Client: The starting design is a 63-residue minibinder: MIDTIQFAFEFLEAYEEFLEAYLREKYELNGNKPFRIEDVKIDEAEFKKLAEEFFEKKLRELQ
Its target is a DUF11 domain-containing protein from Campylobacterales: MFKKIVMGMSLSFLFLSAQQPVKGISLTKTVFEEKTIWDKIHGAVQKVVPATKVNKNAILIYVNQVTNYSNQTKKNIVIDNPIPKGTVYIPKSARCEGGCQIYYSIDGGKSFKKQEELFVIYGTAKRVPNGSEYSHIKFVFPQLIPYKKVRMAFKSRVK

A model of the two together, with the target as the first chain:
Amino acid sequence: MFKKIVMGMSLSFLFLSAQQPVKGISLTKTVFEEKTIWDKIHGAVQKVVPATKVNKNAILIYVNQVTNYSNQTKKNIVIDNPIPKGTVYIPKSARCEGGCQIYYSIDGGKSFKKQEELFVIYGTAKRVPNGSEYSHIKFVFPQLIPYKKVRMAFKSRVK
Amino acid sequence: MIDTIQFAFEFLEAYEEFLEAYLREKYELNGNKPFRIEDVKIDEAEFKKLAEEFFEKKLRELQ
């Protein structure tokens, strides 16, 4: 795929690695923008590019990648993602590779619940939260075997 | 309709496999220790160019 674009790359070991709470675990983050473009053959199609300076209403895809660089199986790896300020979570967009559990907060991270248990309570009624009410997404991986790499993502829209 | 999250996952995998293979070959980094791809700094404009080429290739494959 990328055979002709090697010029100018450098080998360096920098602090661009994610701040990680678990020894031997690396967390990296990449942000993409999802655009709708008109293609002369396929009509309206969705295009994904790395995010740069984005405008109001842009759809962003936040990808977290977790890698176990150790020779030990790591268990119960928890990745907590605040919804970025200035954006609105897109409901039902969160997912991960393999066996992970996803929990959501609508109260600033004070409590987390599975999707099917998440409701806004008012009076005697309850309703499904809208995207603007989500504050955090928590991804839980039961285990990562040595050198395993997994990815998870969610989308938001810029206000 | 394109699954844009799956696309992002596939692009990152292809990009990292390419970088690992290139750097291992160029610097003769044998498999004795993993080379940590996330420690590689790349120009933002080049990263975007690679992503656009990946998208165009994937779009042609959908025909």
How do they fit together?

Consultant: The binder's first helix lies across the target's strands, setting I5, A8, F9 and L12 against them, while E13 and E16 form salt bridges with target K149 and R151. Its second helix meets target P50 and nearby residues, and both helices touch the target's N-terminal region. All structures and binding outcomes here are computed rather than measured.

Client: Would the binder with D3N/Y15L be preferred over the start?

Consultant: No, the start is predicted to bind better and remains the incumbent. D3, just before the first helix, loses its charge and its salt bridge to target R95. Y15 only grazes target F2, whereas leucine rests against target L14 in a shifted pose. Either change could be responsible.

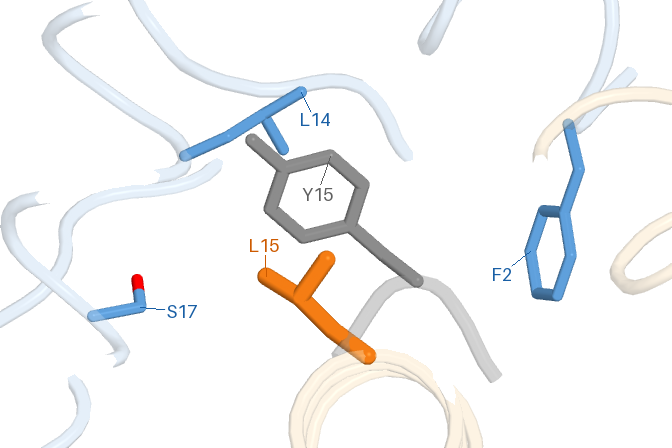
Y15L, with the old side chain gray, the new one orange, and target F2, L14 and S17 blue. Each close-up shows one of several predicted models, with close polar atoms joined by dashes; the text goes by what most predictions agree on, which may be fewer bonds.

Client: Does I5Q/A8S improve recognition of the target?

Consultant: No, predicted recognition worsens greatly. I5 lies against target R95, A153 and K155, and A8 against target F32. With both polar, no reliable arrangement emerges, perhaps because these sites need nonpolar packing.

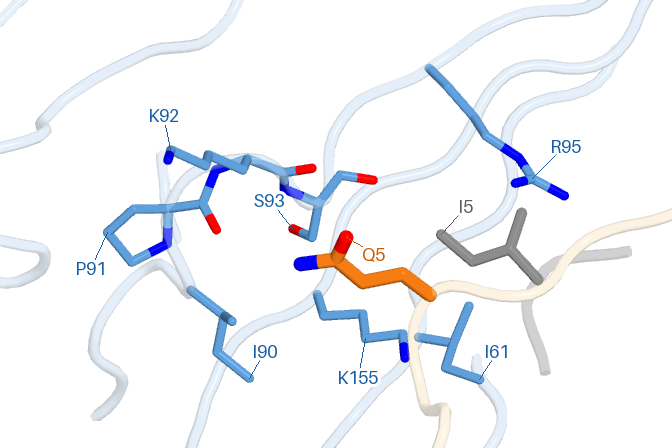
I5Q laid onto the earlier pose, near target I61, R95 and K155.

Client: What does L12F/D39S do to affinity?

Consultant: It lowers predicted affinity sharply. Phenylalanine keeps L12's contacts with target T30, F32 and V63 and adds target T28 and Q65, but the binder shifts, losing salt bridges from E13 to target K149 and E16 to target R151. Loop residue 39 loses its faint touch on target F13 and L14. The ring may be too bulky, though its effect isn't isolated.

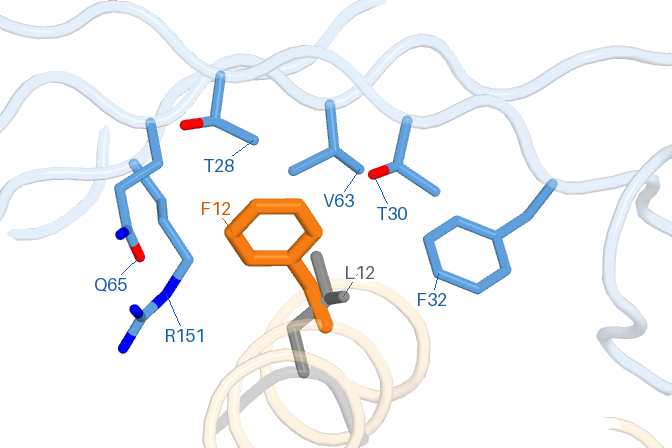
L12F among target T28, T30, F32, V63 and Q65.

Client: Tighter or looser binding after M1Q/F7L?

Consultant: Looser, by prediction. The binder's M1 rests on target Q46, which glutamine hardly reaches. Leucine keeps F7's contact with target V48, but the binder sits differently, and the contacts don't single out a cause.

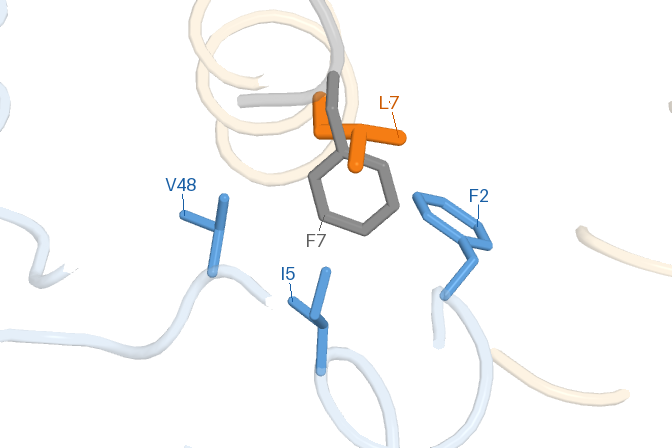
F7L with target F2, I5 and V48.

Client: Would M1H/A8F be preferred over the incumbent?

Consultant: No, the incumbent is expected to bind far better. The contacts with target Q46 and F32 give way to an uncertain placement. A phenyl ring may not fit where A8 has only a methyl group, though histidine could contribute.

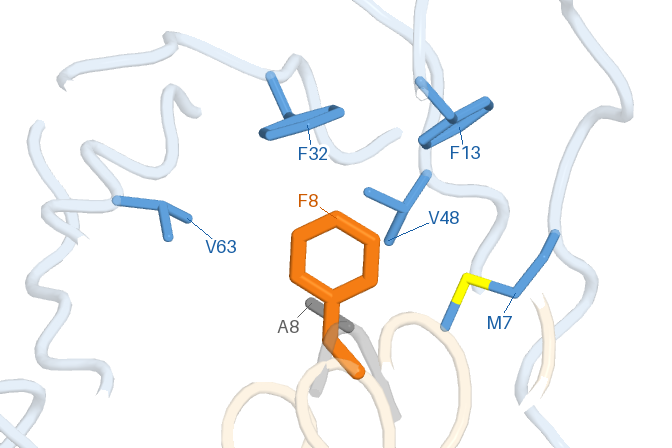
A8F with target F32, V48 and V63.

Client: Does T4P improve recognition?

Consultant: No, modelled recognition worsens. T4, at the start of the first helix, hydrogen-bonds to target E34 and K155 and touches target Q46 and V48. Proline retains only packing against target E34, in a different pose. The missing hydroxyl is a plausible cause.

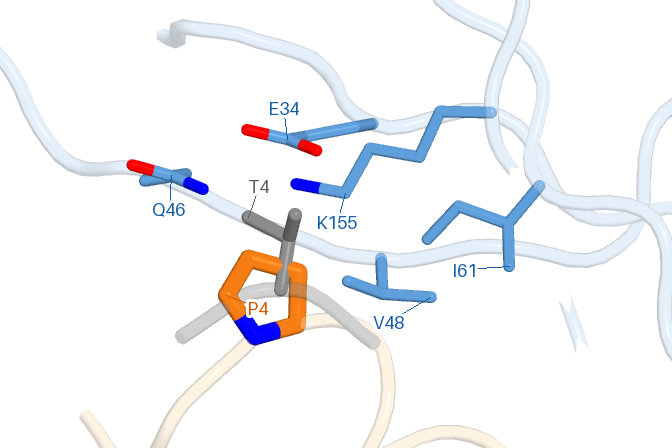
T4P near target E34, Q46, V48 and K155.

Client: How does F9I/E44V affect affinity?

Consultant: Predicted affinity falls. F9 spans target V63, E97, R151, M152 and A153, of which isoleucine keeps only R151. The pose differs, and position 44 in the second helix trades a glancing contact with target T52 for packing against target L11. Losing the broad ring probably matters, but the changes aren't separated.

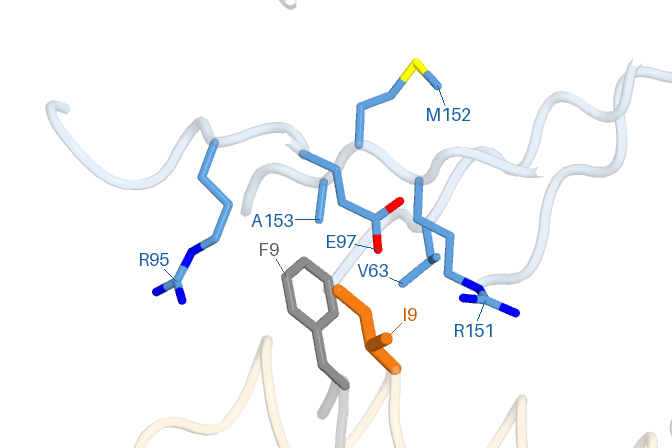
F9I with target V63, E97, R151, M152 and A153.

Client: Tighter or looser after I5F?

Consultant: Much looser, the prediction says. Isoleucine fits between target A153 and the long side chains of target R95 and K155. Phenylalanine yields no dependable pose, suggesting that hydrophobicity alone isn't enough.

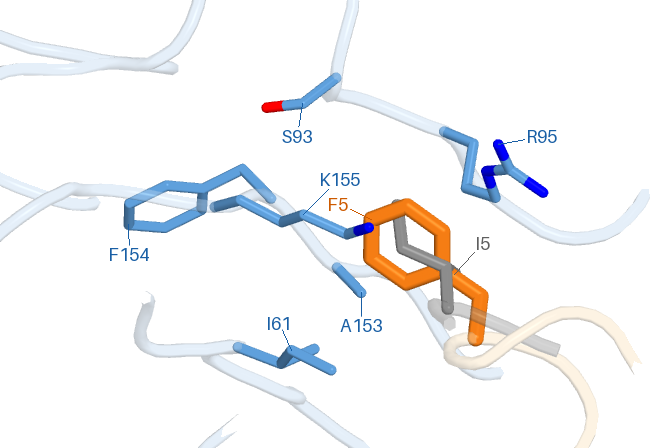
I5F near target R95, A153 and K155.

Client: Would I5N be preferred for engaging the target?

Consultant: No, the incumbent's predicted binding is far better. With a polar amide in that same niche, the placement is again unresolved. Together with I5F, this suggests that both isoleucine's shape and its nonpolar character count.

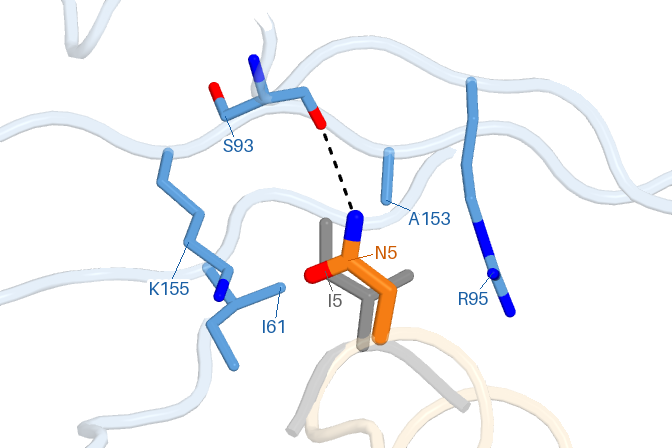
I5N with target I61, R95, A153 and K155.

Client: Does D39Q/F55W improve recognition?

Consultant: Yes, predicted recognition improves, and this design becomes the incumbent. Late in the second helix, tryptophan keeps F55's packing on target I37 and K47 and exchanges target Q46 for V45. Position 39 stays peripheral, now skimming target F15 and S17. Elsewhere, binder Y22 and Y27 gain contacts with target M9 and L14. The larger ring may cover its patch better, but neither change earns the credit alone.

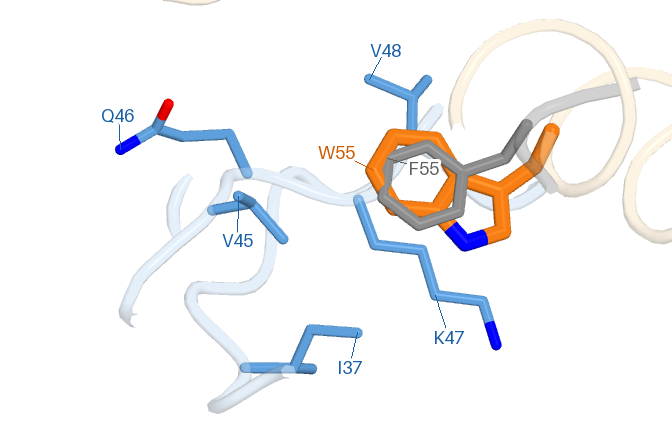
F55W beside target I37, V45, Q46 and K47.

Client: What does F9R/F35Y do to affinity?

Consultant: Computed affinity drops steeply, with no trustworthy pose. Loop residue F35 only brushes target Y69, while F9 is central. Replacing its ring with a positive charge beside target R151 is the likelier problem.

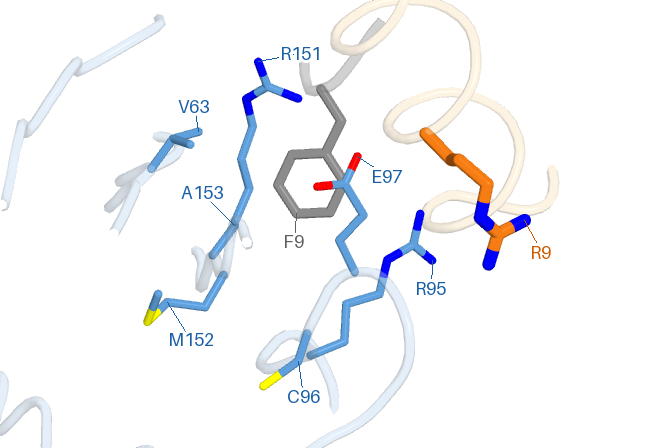
F9R laid onto the earlier pose, near target V63, E97 and R151.

Client: Tighter or looser with F11Y/L59A?

Consultant: Looser, as modelled. In the first helix, tyrosine keeps target F32 but swaps target F2 for M9 and P50. In the second, alanine gives up L59's contacts with target H42 and V45 and meets target F2 as the binder shifts. The added hydroxyl or the shortened side chain could be at fault.

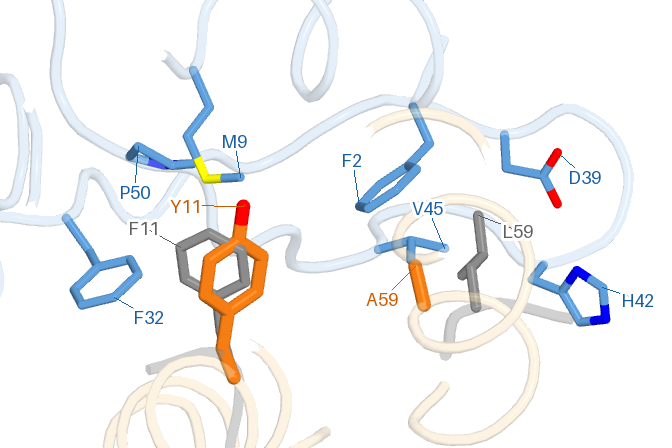
F11Y/L59A with target F2, M9, F32, H42, V45 and P50.

Client: Would K48E be preferred over the incumbent?

Consultant: No, the incumbent is predicted to bind better. In the second helix, glutamate meets target P50 more fully than lysine does, but the pose moves and binder F11, A14 and F18 lose target F2. The contacts don't show why charge reversal does this.

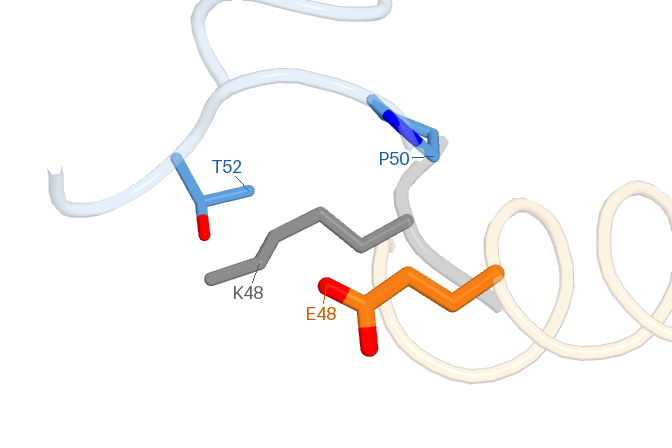
K48E near target P50 and T52.

Client: Does F18K confer better recognition?

Consultant: Yes, computed recognition improves, so F18K joins D39Q/F55W in the incumbent. In the first helix, F18 touches target F2 and M9; lysine keeps only the former. The binder shifts, with F47 gaining target F32 while F11 and A14 lose target F2. Lysine's hydrocarbon stem can pack while its charge stays in water, but the contacts don't clearly explain the gain.

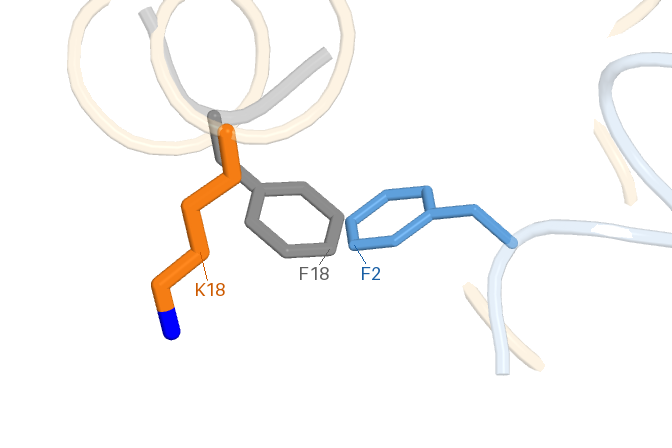
F18K beside target F2, with the old binder laid onto the new pose.

Client: What does A51L do to affinity?

Consultant: Nothing meaningful; predicted affinity holds steady and the incumbent stays. In the second helix, A51 touches target P50, and leucine adds target F32, V48 and V49. However, binder F47 loses target T30 and P50, so gains and losses may cancel.

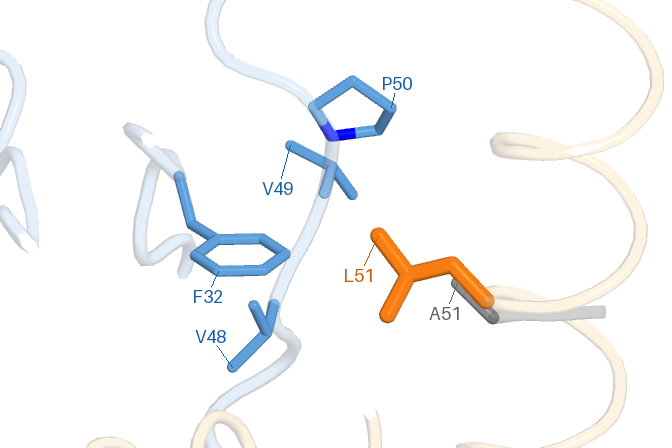
A51L among target F32, V48, V49 and P50.

Client: Tighter or looser after P34K?

Consultant: Neither, really, in the prediction, so it isn't kept. Proline and lysine both lean on target Y147, suggesting that this loop contact doesn't need proline's rigid ring.

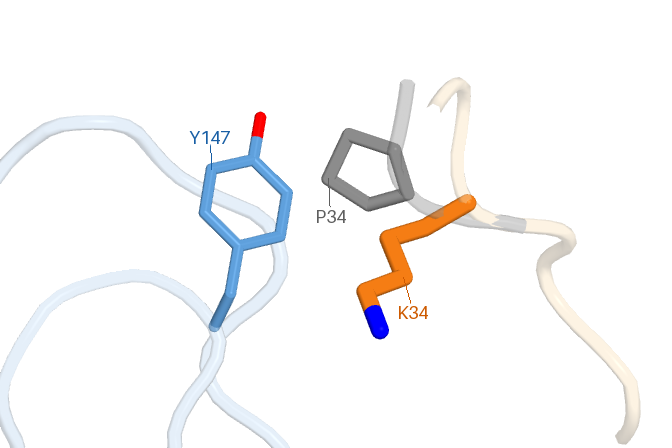
P34K beside target Y147.

Client: Would P34K/E44D be preferred over the incumbent?

Consultant: No; neither is expected to bind better, and the incumbent stands. Lysine again preserves the contact with target Y147. Neither acid at position 44 has a lasting target partner, so shortening it plausibly matters little.

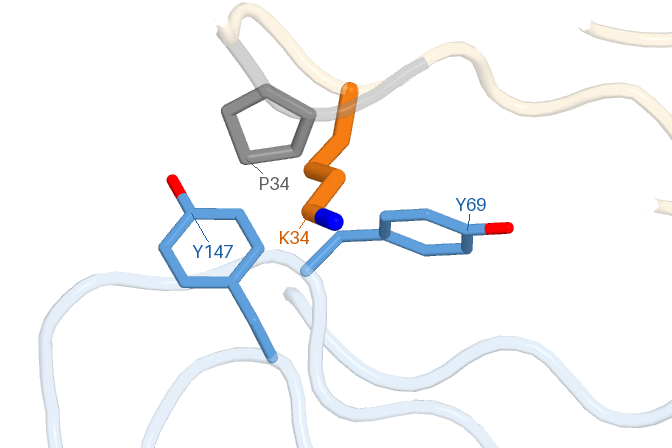
P34K with target Y69 and Y147.

Client: Does D43S improve recognition?

Consultant: No; predicted recognition is unaffected, and the change is dropped. Loop residue D43 scarcely reaches target K4 and serine makes no consistent contact, so there seems little to lose.

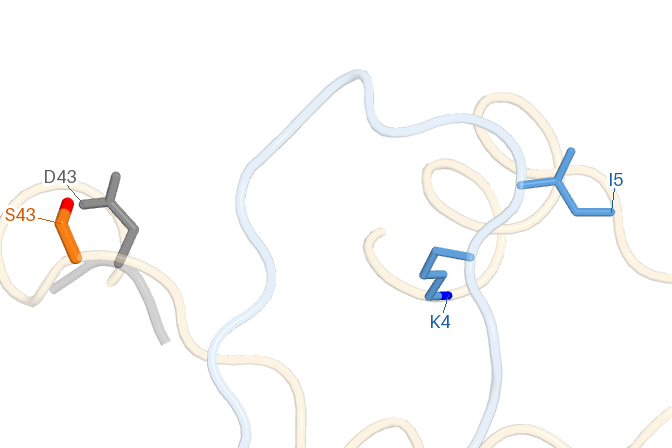
D43S with target K4 and I5.

Client: Which design comes out best overall?

Consultant: The one carrying F18K/D39Q/F55W, with a confidently modelled interface and better predicted binding than the start: MIDTIQFAFEFLEAYEEKLEAYLREKYELNGNKPFRIEQVKIDEAEFKKLAEEFWEKKLRELQ

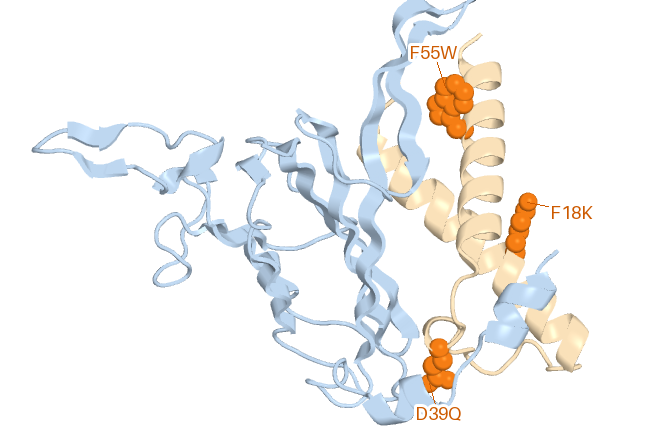
The final complex, with the target pale blue, the binder pale orange and the F18K/D39Q/F55W side chains as orange spheres.

Client: What does this target want from a binder?

Consultant: The predictions favor a first helix fitted closely to the target's strands. That means isoleucine at 5 against target R95, A153 and K155, and threonine at 4 bonding to target E34 and K155. Less directly, paired changes support a small residue at 8, an aromatic ring at 9 and leucine at 12. Around that core, the acidic D3, E13 and E16 pair with target R95, K149 and R151.

The favored design also has F47 over target T30, F32 and P50, L59 by target H42 and V45, lysine at 18, and tryptophan at 55 against target I37 and K47, accompanied by glutamine at 39. Positions 34, 43, 44 and 51 tolerate certain changes without predicted benefit. The predictions argue against proline at 4, polar or aromatic replacements at 5 and glutamate at 48, and more tentatively against enlarging 8 or 12 or removing the ring at 9.